The starting design is a 94-residue helical minibinder set against SixA, a putative phosphohistidine phosphatase from Ferrimonas balearica.

Target: MKALLLVRHAKSSWRHKALADLYRPLSGRGYRQALGIRARLPVEPELWLCSPAVRAYSTALLAGAAPLQLEPALYPGDVNACLSCLDGLPDSLSRVAMVSHNPGLEALAERLSGQSLVLKTAEMVLLCWQGEWQSWRMGVQITPIRRED

Starting design: GEESVDDLVDRIMSKSDLSGFSPEIVEEIREELRRIAEDVKEKVPDPEKRARVFEAMEEIAILIIKILAALGEGTFEKLMLSLAVAVDDVIDEL

The binder's third helix lies across target Y31, V54, Y57, L61 and L62. Its fourth follows the target's loops from S13 to S27 and reaches the helix carrying G28, R29 and R32. All structures and binding outcomes here come from computation, and none has been measured. Each trial alters the parent, the best design so far, and changed positions always belong to the binder.

What do L to I at position 63 and K to P at position 78 do? L63 touches target L61 and L62, and K78 meets target Y23. Predicted binding is improved, and this becomes the parent. I63 contacts target S58 and L62, while P78 stays against Y23. Branched isoleucine may fit this largely nonpolar patch better, or proline may steady the start of the fourth helix.

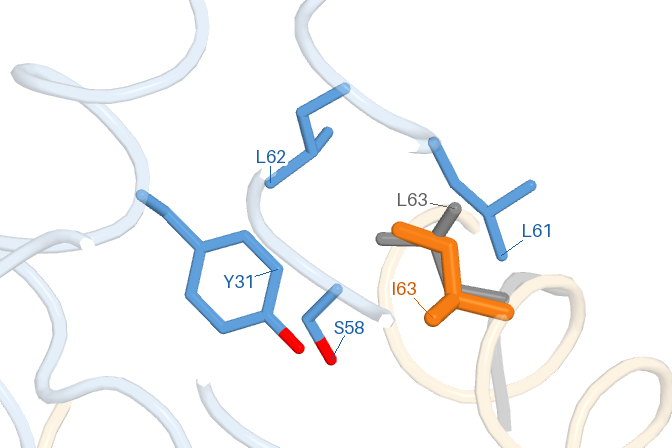
L to I at position 63 near target S58, L61 and L62, with the old side chain gray, the new one orange and target residues blue. Throughout, dashed lines are the polar contacts of just the one model drawn; a bond that most other predictions lack is treated as absent in the text.

How about D to S at position 92 with L to F at position 94? D92 forms a salt bridge with target R15, and L94 has no lasting contact. The result is a better predicted binder and the new parent. S92 hydrogen-bonds to R15, F94 rests against target Y31 and R32, and binder A56 and E59 also engage Y31. Covering that tyrosine plausibly helps, though neither change is tested alone.

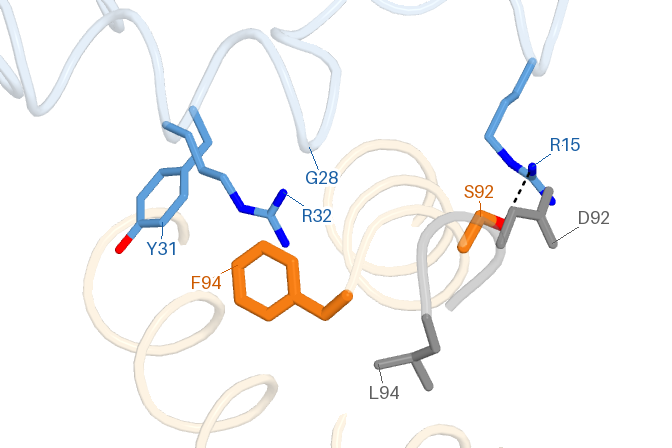
L to F at position 94 and D to S at position 92, with target R15, Y31 and R32.

What follows from A to P at position 56, E to I at position 59 and S to E at position 92? A56 and E59 touch target Y31, E59 with a hydrogen bond, and S92 bonds to target R15. Predicted binding is essentially unchanged, so the parent stays. The new residues keep those neighbors without the hydrogen bonds, which therefore seem dispensable.

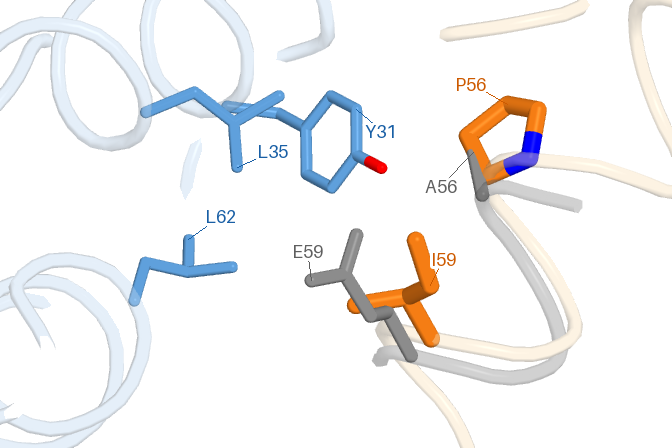
E to I at position 59 and A to P at position 56, with target Y31 and L62.

And P to Y at position 78 with D to S at position 89? P78 touches target Y23, while D89 hydrogen-bonds to target S13 and the G28 backbone. The model finds binding about as likely, and neither change is kept. Y78 still meets Y23, and S89 retains only target S27. D89's bonds may matter little, or tyrosine may offset their loss.

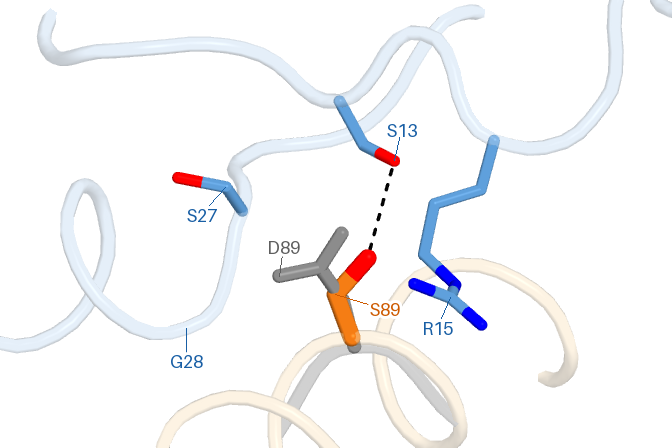
D to S at position 89, with target S13, R15, S27 and G28.

What comes of E to Q at position 93 and F to D at position 94? E93 forms a salt bridge with target R29, and F94 lies against target Y31 and R32. This design is less likely to bind, by the model, and is dropped. Q93 hydrogen-bonds to R32, but D94 finds no stable partner. Losing the aromatic cover is a likely cost, perhaps alongside the salt bridge.

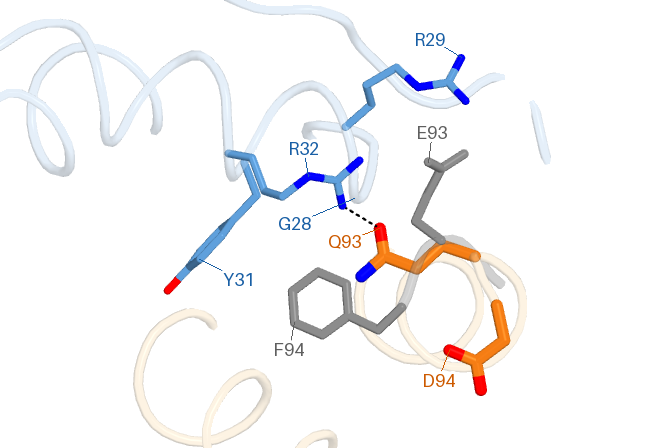
E to Q at position 93 and F to D at position 94, with target R29, Y31 and R32.

What about E to K at position 59 and E to A at position 93? These glutamates bond to target Y31 and R29, respectively. Predicted binding holds about level, and the parent remains. K59 still touches Y31, and A93 touches target G28. The salt bridge appears optional, perhaps because water competes for exposed charges.

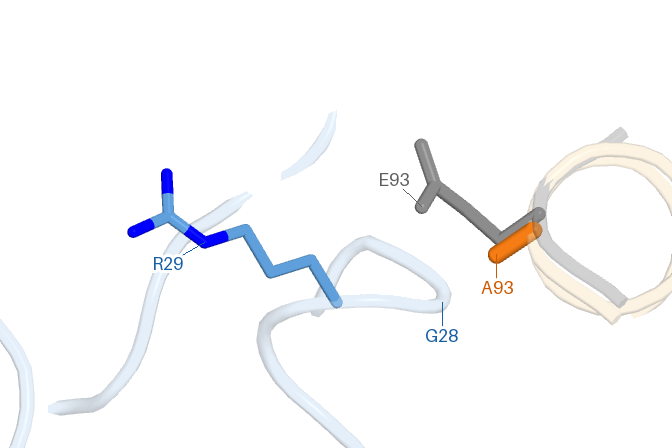
E to A at position 93, with target G28 and R29.

How does the design take I to F at position 63, I to V at position 67 and V to T at position 85? I63 touches target S58, L61 and L62, I67 meets target V54 and Y57, and V85 meets target H16 and P25. Predicted binding is sharply reduced, and all are discarded. F63 keeps the same neighbors, V67 loses V54, and T85 trades H16 for target R15. Crowding at 63, a gap at 67 or added polarity at 85 could each contribute.

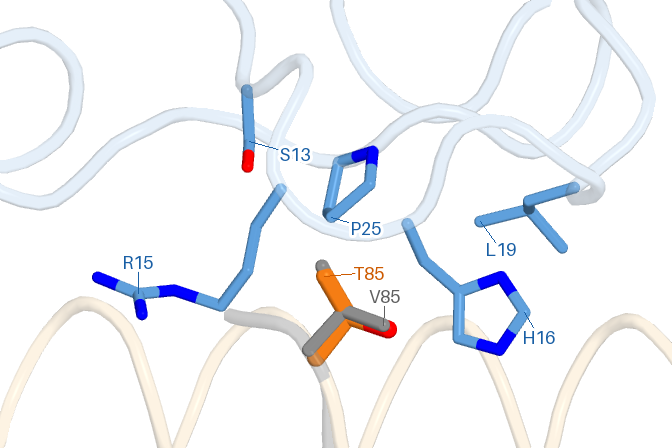
V to T at position 85, with target R15, H16 and P25.

What happens with I to H at position 63 and F to Y at position 94? I63 sits by target S58, L61 and L62, and F94 by target Y31 and R32. The pair is expected to reduce affinity greatly and is rejected. H63 gains a hydrogen bond to S58, while Y94 loses regular contact. A polar ring beside leucines may cost more than that bond repays, and the loss at 94 may add to it.

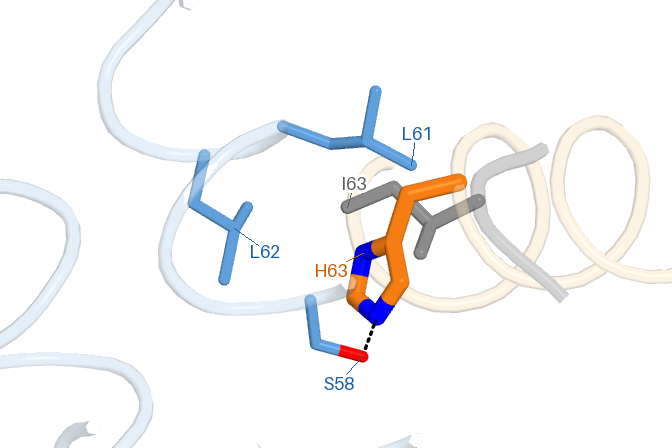
I to H at position 63, with target S58, L61 and L62.

Where do T to Y at position 75 and E to D at position 93 lead? T75 touches target Y23, and E93 meets target G28 and R29. This is a far poorer predicted binder, so the parent stands. Y75 still touches Y23, and D93 pairs with target R32. The third helix loses contacts with target Y31 and V54, suggesting a shift, but the contacts do not explain so large a fall.

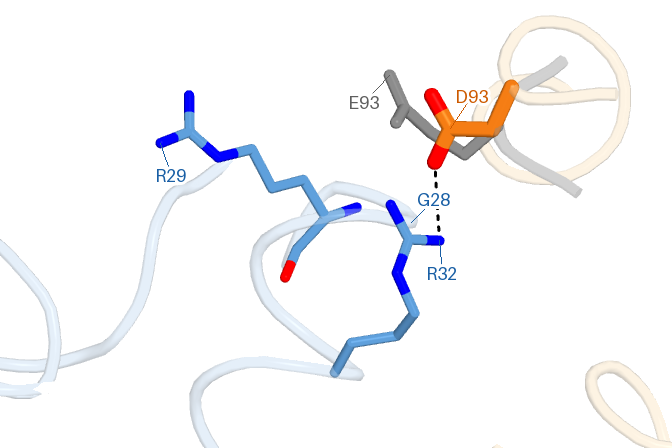
E to D at position 93, with target G28, R29 and R32.

What is the effect of R to K at position 34 and I to Y at position 67? R34 lies away from the interface, and I67 touches target V54 and Y57. Predicted binding is much the same, and neither is adopted. Y67 additionally reaches target L70 and hydrogen-bonds to the target's P52 backbone. Binder K66 and A70 lose their contacts, possibly cancelling the gain.

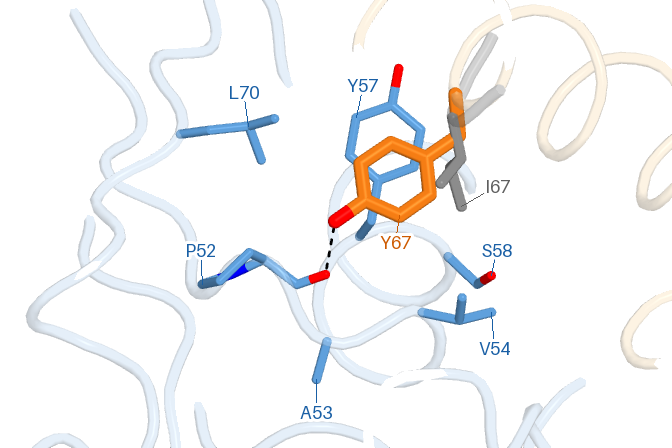
I to Y at position 67, with target P52, V54, Y57 and L70.

What if K to N at position 66 accompanies E to K at position 93? K66 touches target L61, and E93 pairs with target R29. The design is much less likely to bind, by the model, and is set aside. N66 adds a hydrogen bond to target Y57, but K93 brings positive charge close to R29. Since alanine is tolerated at 93, repulsion is a likelier cause than the missing salt bridge.

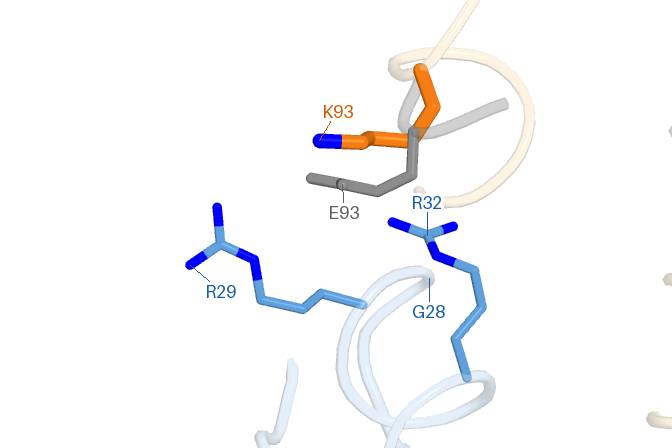
E to K at position 93, with target G28, R29 and R32.

How do L to V at position 8 and E to I at position 59 fare? L8 is outside the interface, while E59 bonds to target Y31 and touches target L62. Predicted affinity hardly moves, leaving the parent in place. V8 stays clear of the target and I59 only grazes L62, again suggesting that position 59 contributes little.

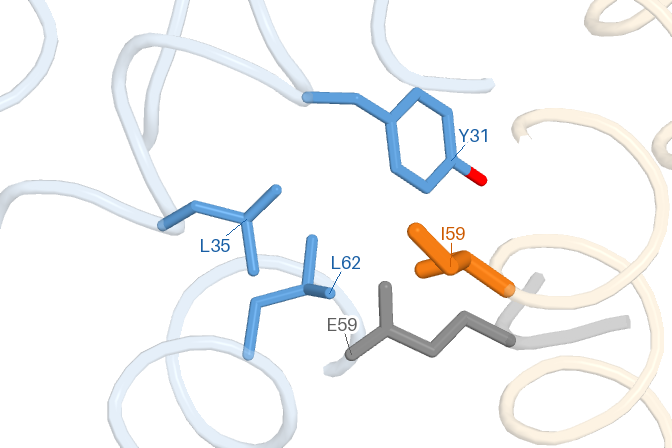
E to I at position 59, with target Y31 and L62.

What about I to Y at position 67, A to L at position 70 and A to F at position 86? I67 touches target V54 and Y57, A70 touches Y57, and A86 touches target P25. Together they are expected to enhance affinity, and all pass into the parent. Y67 bonds to the target's P52 backbone, binder L70 meets target L70, and F86 spreads over target P25, L26, S27 and Y31. Tyrosine brought no gain earlier, so the larger nonpolar residues probably supply the benefit, alone or in concert with it.

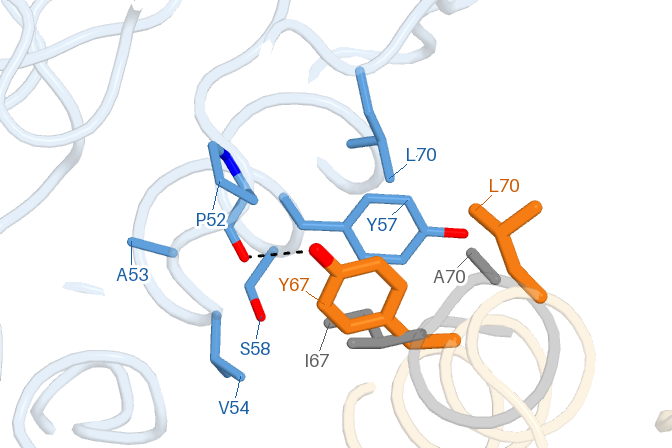
I to Y at position 67 and A to L at position 70, with target P52, V54, Y57 and L70.

What results from E to Y at position 55, A to V at position 56 and K to L at position 66? A56 touches target Y31, E55 brushes it, and K66 skims target Y57 and L61. Predicted binding is about unchanged, and none is retained. The replacements make much the same contacts, so greasier side chains seem to add little at these edges.

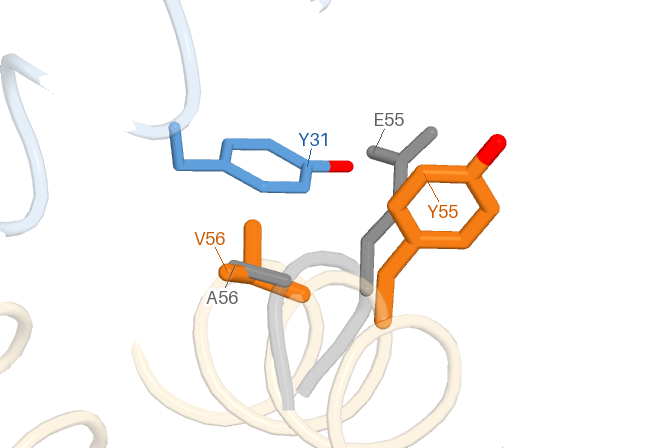
A to V at position 56 and E to Y at position 55, with target Y31.

And I to L at position 63, Y to I at position 67 and F to A at position 86? I63 touches target Y57, L61 and L62, Y67 bonds to target P52, and F86 spans target P25 to S27 and Y31. Predicted binding drops steeply, and the parent is kept. L63 stays by the leucines, but I67 loses the backbone bond, A86 touches only P25, and binder L70 leaves target L70. The lost coverage probably matters, though its share at each position is unknown.

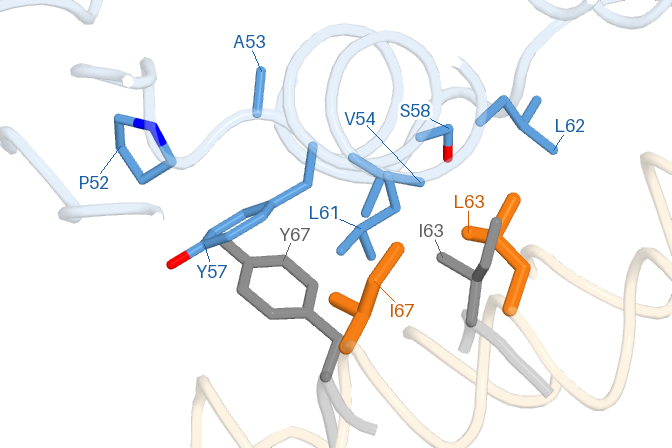
Y to I at position 67 and I to L at position 63, with target P52, Y57, L61 and L62.

What do I to R at position 63 and E to S at position 93 bring? I63 meets target Y57, L61 and L62, while E93 bonds to the target's R29 backbone and pairs with R32. The outcome is a poorer predicted binder, which is not kept. R63 loses Y57, and S93 makes only glancing contact. Charge beside the leucines is the likelier problem, given the earlier tolerance for alanine at 93.

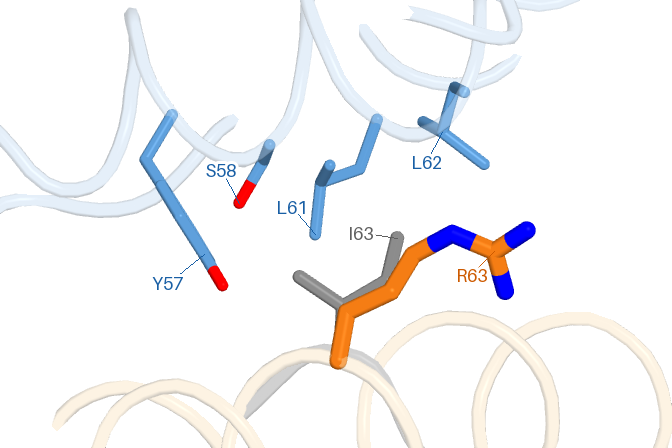
I to R at position 63, with target Y57, L61 and L62.

How about K to L at position 66, Y to V at position 67 and D to Q at position 89? K66 skims target Y57 and L61, Y67 reaches target P52, V54, Y57 and L70, and D89 bonds to target S13 and G28. Predicted binding is reduced, and the changes are dropped. L66 stays marginal, Q89 keeps the S13 bond but not the G28 one, and V67 retains only Y57. Shrinking 67 is the main suspect, since changes at 66 and 89 have been tolerated.

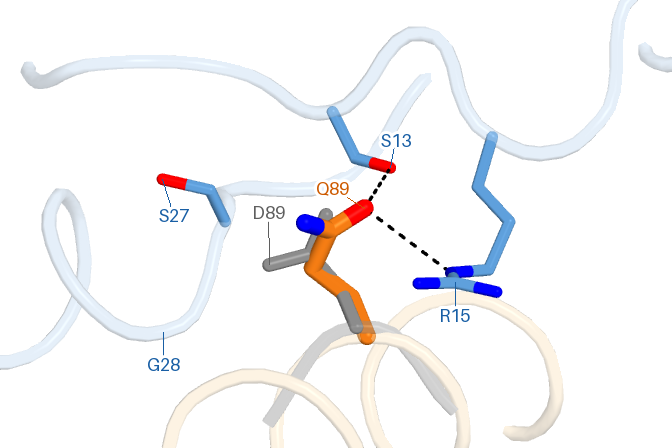
D to Q at position 89, with target S13, R15, S27 and G28.

What happens with L to I at position 81 and E to Q at position 93? L81 touches target L19, and E93 engages target G28, R29 and R32. The model rates binding about equally likely, and the parent stays. I81 keeps L19, and Q93 hydrogen-bonds to R32. This tolerance suggests that the earlier loss with Q93 owed more to D94.

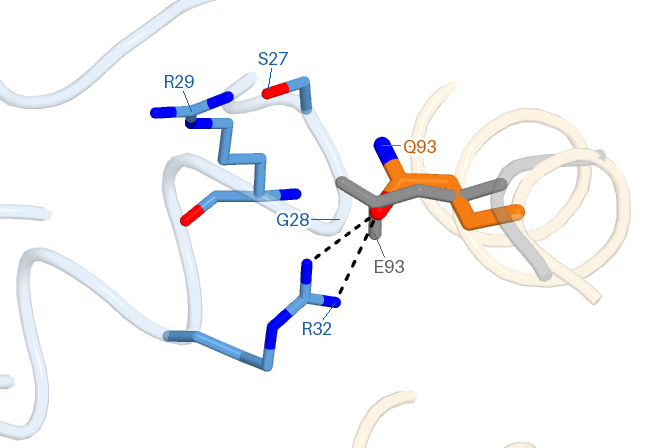
E to Q at position 93, with target G28, R29 and R32.

The best design overall carries I63, Y67, L70, P78, F86, S92 and F94. It is a far better predicted binder than the start, with a confidently modelled interface, although S92 and F94 are no longer among its regular contacts.

Final design: GEESVDDLVDRIMSKSDLSGFSPEIVEEIREELRRIAEDVKEKVPDPEKRARVFEAMEEIAIIIIKYLALLGEGTFEPLMLSLAVFVDDVISEF

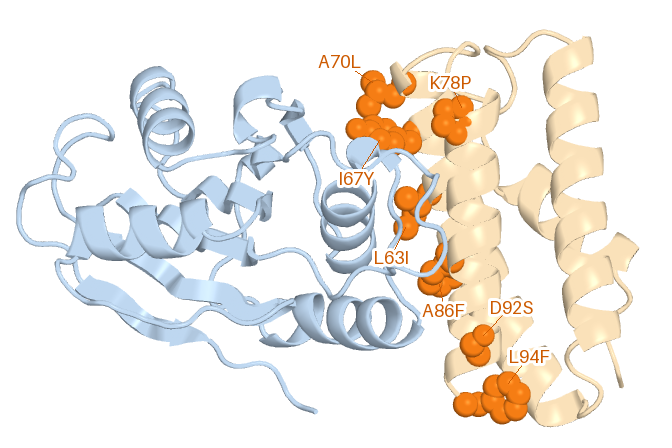
The whole final complex, with the target pale blue, the binder pale orange and side chains that differ from the start as orange spheres.

The predictions favor well-fitted nonpolar coverage of this target. On the binder's third helix, that means isoleucine at 63 against target Y57, L61 and L62, with tyrosine at 67 and leucine at 70 reaching toward target P52 and L70. On the fourth, it means phenylalanine at 86 over target P25 to S27 and Y31, supported by P78, L79 and S82 at target Y23 and by V85 at target P25. Binder D89 and E93 supply polar contacts, though some neutral replacements are tolerated, and positions 56 and 59 are permissive.

The predictions argue against rings or charge at 63, valine at 67, lysine or aspartate at 93, and aspartate or tyrosine at 94. Each was tried alongside other changes, so these preferences remain inferences.